Redesigning a Minibinder for the Chaperone DnaJ

The target is the molecular chaperone DnaJ from an unclassified Aeromicrobium, possibly a single domain of it.

Target sequence: MTVMYRPMGDKSWQRPAGDRRSSQFSAEWKDTLKLLAREVELLGGEDITIELDVLPGAIRVDSLGLKANQTPLSPAVVVSFETEHGTLVYRNDALDSPAYSAAGGWRHNVRGVALTLERLRDIERYGASDRGQQYAGYAALPAGSGGVPLGGMTRDQAVAVLAEAIAVDVRNLQTDPDSLRRALRRARKVAHPDVSGDRFLWDDLEQAASVLGIDS

Starting binder sequence: MELTPEVWQRIMQRLFQEAIERQASGGSFTRDDIYDALPQLKKAFGLDDVPDEELRRKWREFLR

Folding the sequences together gives this model.
Amino acid sequence: MTVMYRPMGDKSWQRPAGDRRSSQFSAEWKDTLKLLAREVELLGGEDITIELDVLPGAIRVDSLGLKANQTPLSPAVVVSFETEHGTLVYRNDALDSPAYSAAGGWRHNVRGVALTLERLRDIERYGASDRGQQYAGYAALPAGSGGVPLGGMTRDQAVAVLAEAIAVDVRNLQTDPDSLRRALRRARKVAHPDVSGDRFLWDDLEQAASVLGIDS
Amino acid sequence: MELTPEVWQRIMQRLFQEAIERQASGGSFTRDDIYDALPQLKKAFGLDDVPDEELRRKWREFLR
Repeated sequence: MTVMYRPMGDKSWQRPAGDRRSSQFSAEWKDTLKLLAREVELLGGEDITIELDVLPGAIRVDSLGLKANQTPLSPAVVVSFETEHGTLVYRNDALDSPAYSAAGGWRHNVRGVALTLERLRDIERYGASDRGQQYAGYAALPAGSGGVPLGGMTRDQAVAVLAEAIAVDVRNLQTDPDSLRRALRRARKVAHPDVSGDRFLWDDLEQAASVLGIDS
Repeated sequence: MELTPEVWQRIMQRLFQEAIERQASGGSFTRDDIYDALPQLKKAFGLDDVPDEELRRKWREFLR
């Protein structure tokens, strides 16, 4: 299993820094990489790429890490790997480290990806509802918390996705079905992966259409 | 639309990303949350004719 690093291409998905939470993970980086590699291998993945928010000159020529004294511009990461079914791409920028700005925060965001993959596998295999201690870096909330079901999107969020895709203020978007269908047609033209390059924008748009009942 | 390997991979991609976001935001999830999410994602990808249990079976097989 090889882990390679490269500069992040599309940075537009990142949240404002003020929306990030402080990380409380205490694991060593080597243990985080070991966990990530294990979970990727169990998903049938090979060769992990970690994209960092850096200028191209910050990555070593052999792509095996950052050059000495380089610090990413933000804690955002994109973790990707190839499987027989295609490339899987996971992004995380939710955490920041109070002790180490971008340098510590990005490693914690990689750990967040690895722990989530582990939990998804553990829940199915063992029926586990809580493995407590290894997830302690996240603030604890009751199971199913968050207001929107996992896999769900609210109608307000769906309208916002449409408005953002066509670059209009959400308050100016009329919400009758015909207006929403017209907005969806416009959004599909600009959000297509071949045009935007943002795979997550397209998936958000498809979900928004389903929530609003206009997916045709 | 048929549940092809490509469509399944996109559903899995979306579900994993949402799980990452929920945990990063301090939330948690259970197996029931996953089993409830798969029908919603199936519907979002135009797979209304595919039984919910078929997606849950593919999930179990994918994660072993």

All structures and outcomes described here are computed predictions, plausible but untested by experiment.

The first candidate carries the swap F16I. The binder's F16, in its first helix, rests against target residues L43, Y90, L117 and L120. The candidate is a better predicted binder and becomes the working design. I16 keeps only Y90 and L120, while the binder's L63 now reaches target E124. A compact, branched side chain may let the binder settle more comfortably on this hydrophobic patch.

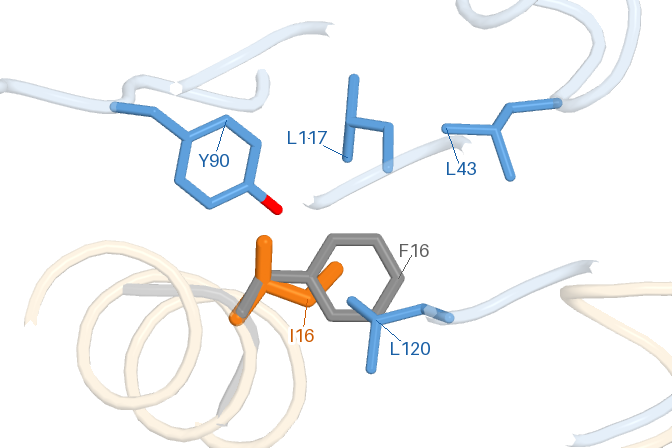
F16I beside target L43, Y90, L117 and L120, with the old side chain in gray, the new one in orange and target residues in blue. Here and below, any dashes link polar atoms that lie close in one sampled model; the description keeps to bonds found in a majority of the models.

Next comes Q9F/S25A/F29L. In the first helix, Q9 hydrogen-bonds to the backbone of target T87 and lies against L88, while S25 grazes target R21. F29, in the following loop, contacts target R119, L120, I123 and L150. Predicted binding is far weaker, and the swaps are dropped. The model finds no reliable placement for the binder, so the responsible swap cannot be identified.

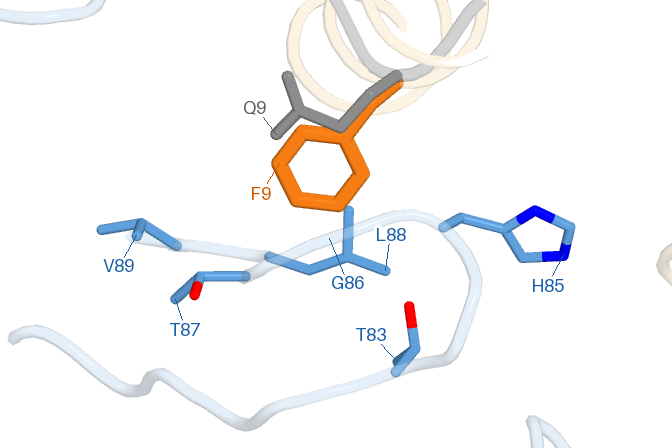
Q9F with target T83, H85, T87 and L88.

Q9F/Q23L pairs the same swap at position 9 with one late in the first helix, where Q23 hydrogen-bonds to target T116 and touches Y138. This candidate is a poorer predicted binder and is set aside. The binder shifts, with F9 against target T83, H85 and L88, and L23 against T116. Neither new side chain can hydrogen-bond, and the binder's R14 and R22 also lose bonds to the target, which together may explain the decline.

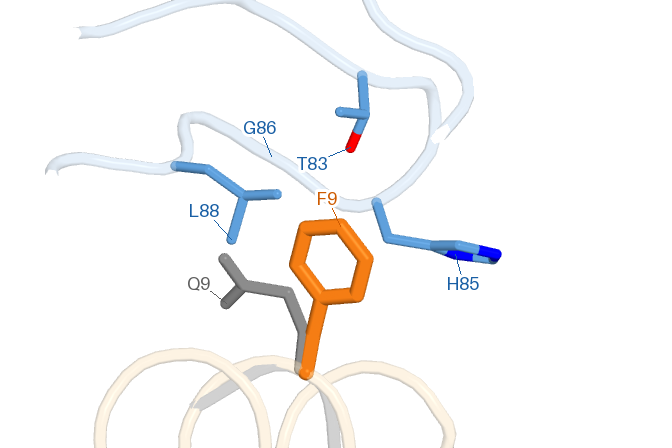
Q9F near target T83, H85, G86 and L88.

In Q13E/T30E, the first swap replaces a glutamine that hydrogen-bonds to the backbone of target V89 and contacts Y90 and F200. T30, in the loop, only brushes target I123. The candidate is predicted to bind much more weakly and is not kept. It docks differently, with E13 beside target L120 and E30 making no lasting contact. Glutamate lacks glutamine's hydrogen-bond donor, which may matter along a target strand, although either added charge could be at fault.

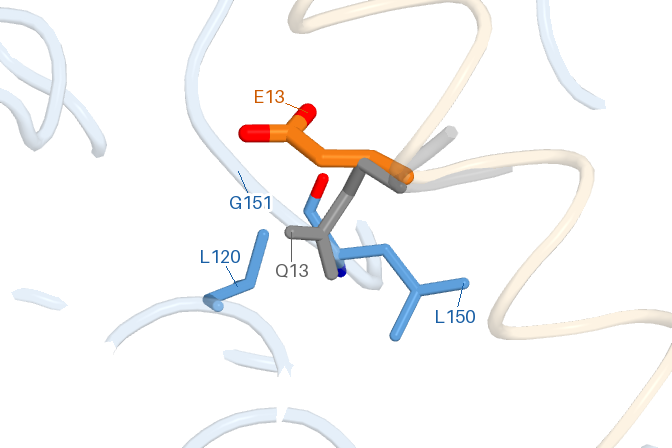
Q13E with target L120, L150 and G151.

Q9Y/M12T/A19S alters the first helix, where Q9 bonds to target T87, M12 leans on target H85 and A19 on target L120. The result is a far poorer predicted binder, and the working design stands. No convincing complex emerges. Threonine and serine are more polar and less helix-friendly than the residues they replace, but their effects cannot be separated from that of Y9.

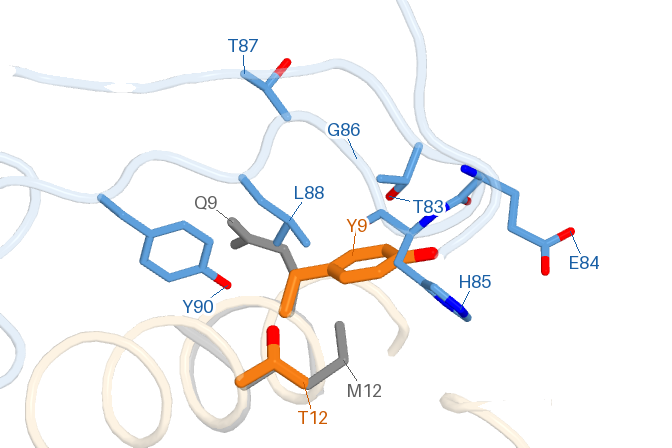
Q9Y/M12T among target H85, T87, L88 and Y90.

Q9F is then tested alone, removing the amide that meets target T87 and L88. Predicted binding weakens sharply, and the swap is discarded. With no dependable docking position left, Q9F is enough to account for the Q9F/S25A/F29L result. Its milder effect alongside Q23L hints that L23 partly compensates. The exposed backbone at this edge of the target probably prefers a polar partner to a ring.

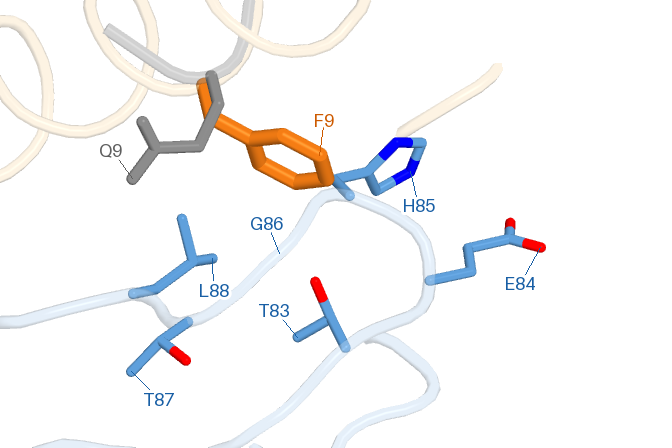
Q9F beside target H85, G86, T87 and L88.

Q17F changes a first-helix glutamine that hydrogen-bonds to the backbone of target R91 and touches F200. This is a much poorer predicted binder, so Q17 stays. F17 still lies against R91 but cannot form the bond, and the binder's Q9, R22 and Q23 each lose a contact. Q17 likely helps hold the whole helix in register with the target strand.

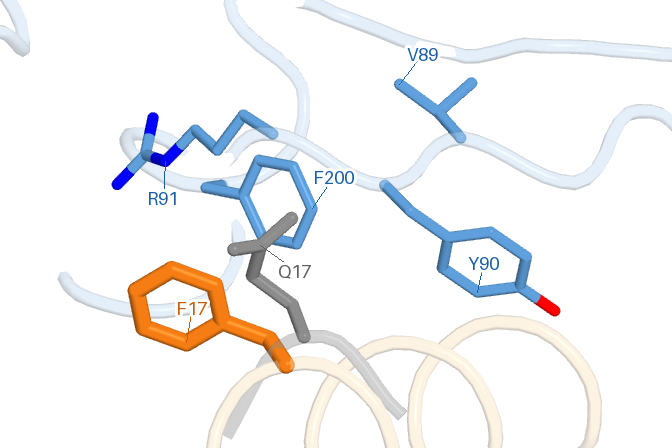
Q17F with target V89, Y90, R91 and F200.

I16L/D33E/L63N spans all three helices. I16 sits on target Y90 and L120, D33 skims target L150, and L63 meets target L120 and E124. The candidate is predicted to bind far more weakly and is abandoned. The model cannot place it with confidence. Putting polar asparagine against L120 is a plausible cause, though the other swaps may contribute.

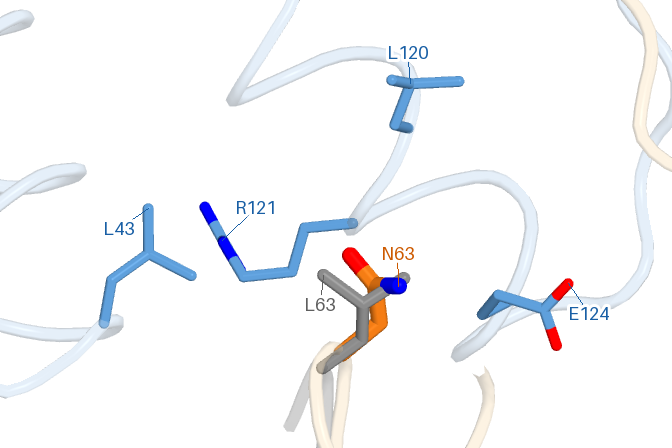
L63N near target L43, L120, R121 and E124.

Q13F/A24W/F29Q replaces Q13, which bonds to target V89, along with A24, whose backbone bonds to target R21, and F29, which covers target L120 and its neighbors. A far poorer predicted binder results, and the working design is unchanged. No trustworthy arrangement is found. A lost hydrogen bond, added bulk and a polar group on a greasy surface are all possible causes.

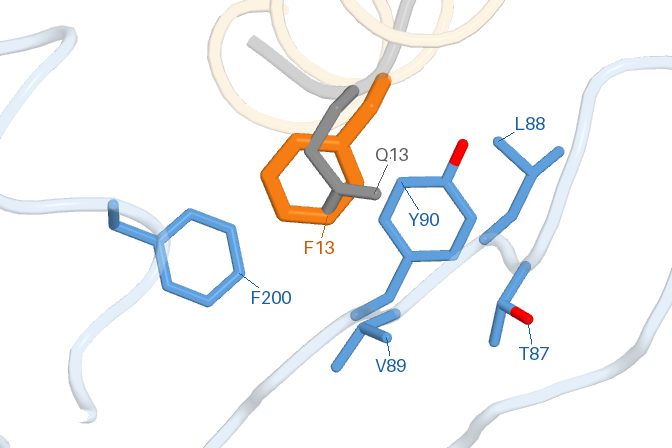
Q13F against target L88, V89, Y90 and F200.

S25T/F29H/D33F works in and around the loop. S25 and D33 lightly touch target R21 and L150, respectively, and F29 lies between target R119, L120, I123 and L150. Predicted binding is again much weaker, and none of the swaps is retained. The binder has no well-defined position. Histidine may be too polar for this site, but it is not tested alone.

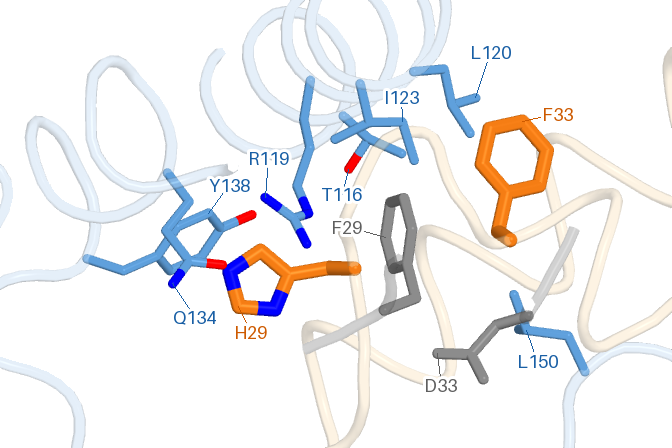
F29H/D33F with target R119, L120, I123 and L150.

F29L by itself trims the side chain at that same site, where the F29 backbone also bonds to target R119. The candidate is predicted to bind much more weakly, so the working design keeps F29. No reliable complex forms in the model. Leucine is still hydrophobic, which suggests that, with these neighboring residues, the binder depends on the ring's size or shape.

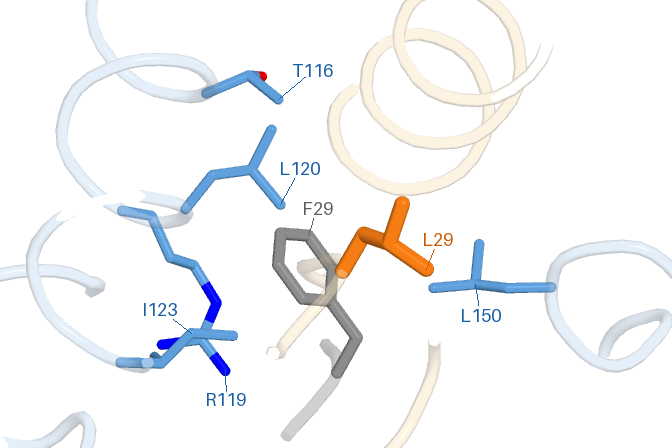
F29L among target T116, R119, L120, I123 and L150.

K43R/L63M combines a second-helix swap, at a lysine with no persistent target contact, with a third-helix swap at the leucine touching target L120 and E124. This candidate is predicted to bind more tightly and becomes the working design. M63 adds target L43 and R121, and its backbone hydrogen-bonds to R121. The binder's Q9 trades its bond to target T87 for bonds to T83 and G86. Methionine's flexible reach is the likelier explanation, since the binder's R43 still makes no lasting contact, but neither swap is isolated.

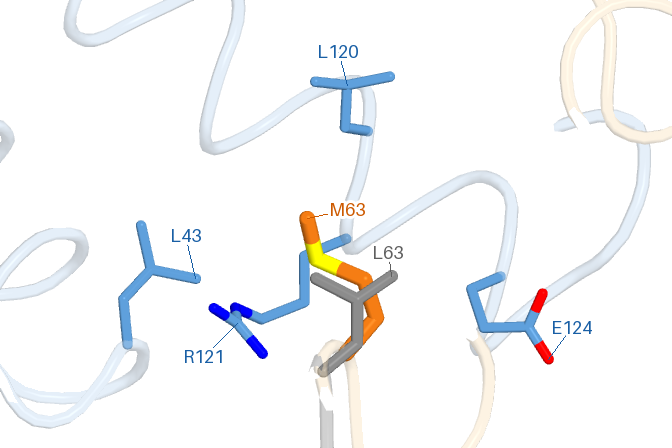
L63M with target L43, L120, R121 and E124.

Q23L/S25A/F29L returns to the loop region. Q23 now rests on target T116, the S25 backbone bonds to target R21, and F29 holds its place by target R119 and L120. The candidate is a better predicted binder, and all three swaps join the working design. L23 spreads across target T116, R119 and Y138, while A25 makes only glancing contacts. L29 keeps target L120, I123 and L150 but releases R119. L23 may fill space that the ring vacates, which would explain why F29L is tolerated here and was not earlier. S25A and the inherited K43R/L63M could also play a part.

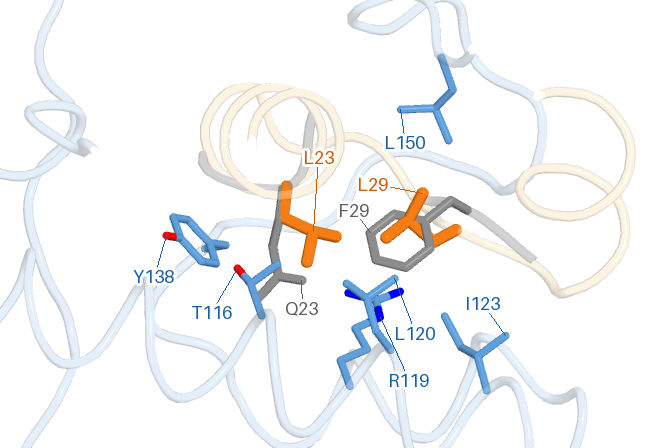
Q23L/F29L with target T116, R119, L120, I123, Y138 and L150.

R60Y replaces a third-helix arginine lying against target E124. Predicted binding is weaker, and R60 is kept. Y60 scarcely reaches E124, although the binder's Y35 now packs against it. Losing a positive charge beside this acidic residue is a likely cost.

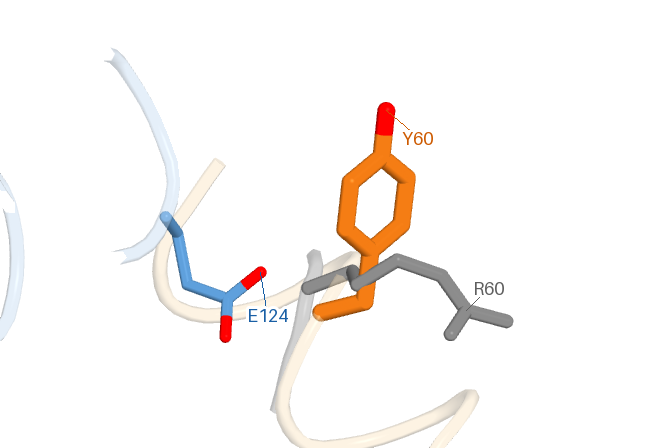
R60Y next to target E124.

M12Y/I16Y/E18T reworks the first helix. M12 brushes target Y90, I16 contacts target Y90, L117 and L120, and E18 touches target L150 and bonds to the backbone of G151. The candidate is a far poorer predicted binder and is not carried forward. The binder adopts a different orientation, in which Y12 hydrogen-bonds to target Y90, Y16 bonds to the backbone of target R91, and T18 has no stable contact. The bulky rings may not fit the original arrangement, and their new bonds apparently do not make up for leaving it.

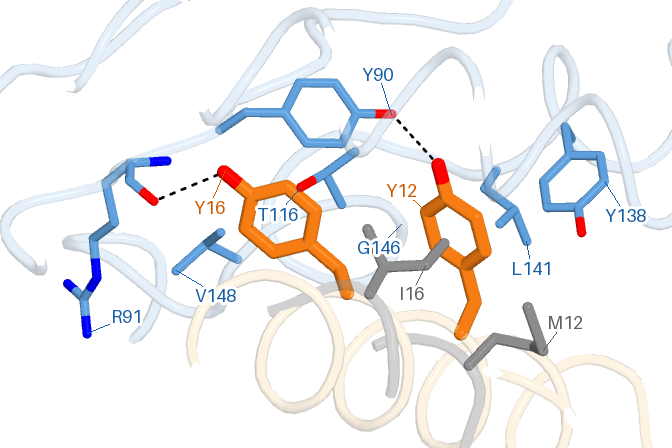
M12Y/I16Y near target Y90, R91, T116 and Y138.

The best design overall carries F16I/Q23L/S25A/F29L/K43R/L63M. It is a far better predicted binder than the starting design, and its interface is modelled with confidence.

Final binder sequence: MELTPEVWQRIMQRLIQEAIERLAAGGSLTRDDIYDALPQLKRAFGLDDVPDEELRRKWREFMR

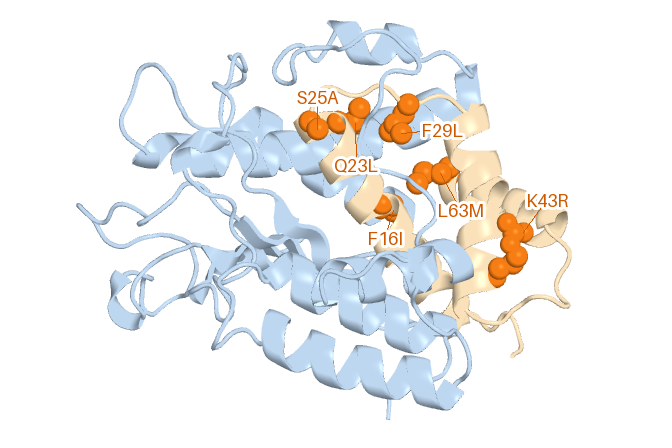
The final complex, with the target in pale blue, the binder in pale orange and side chains that differ from the start as orange spheres.

The predictions favor a binder that covers the hydrophobic surface around target Y90, T116, L120, I123 and L150 with medium-sized nonpolar side chains. Binder I16, I20, L23, L29 and M63 fill this role, with leucine at 29 favored only in the company of the other late swaps. Around that core, they favor glutamines at binder positions 9, 13 and 17 to hydrogen-bond with the target backbone from H85 to R91. E18 and R22 bond to the target loop containing V148 and G151, and arginine at 60 suits target E124.

The predictions argue against aromatic rings in place of those glutamines or R60 and, less certainly, against bulky residues at 12 and 16 or polar ones at 29 and 63. They also favor judging neighboring positions together, since a swap that weakens predicted binding alone can belong to a better combination.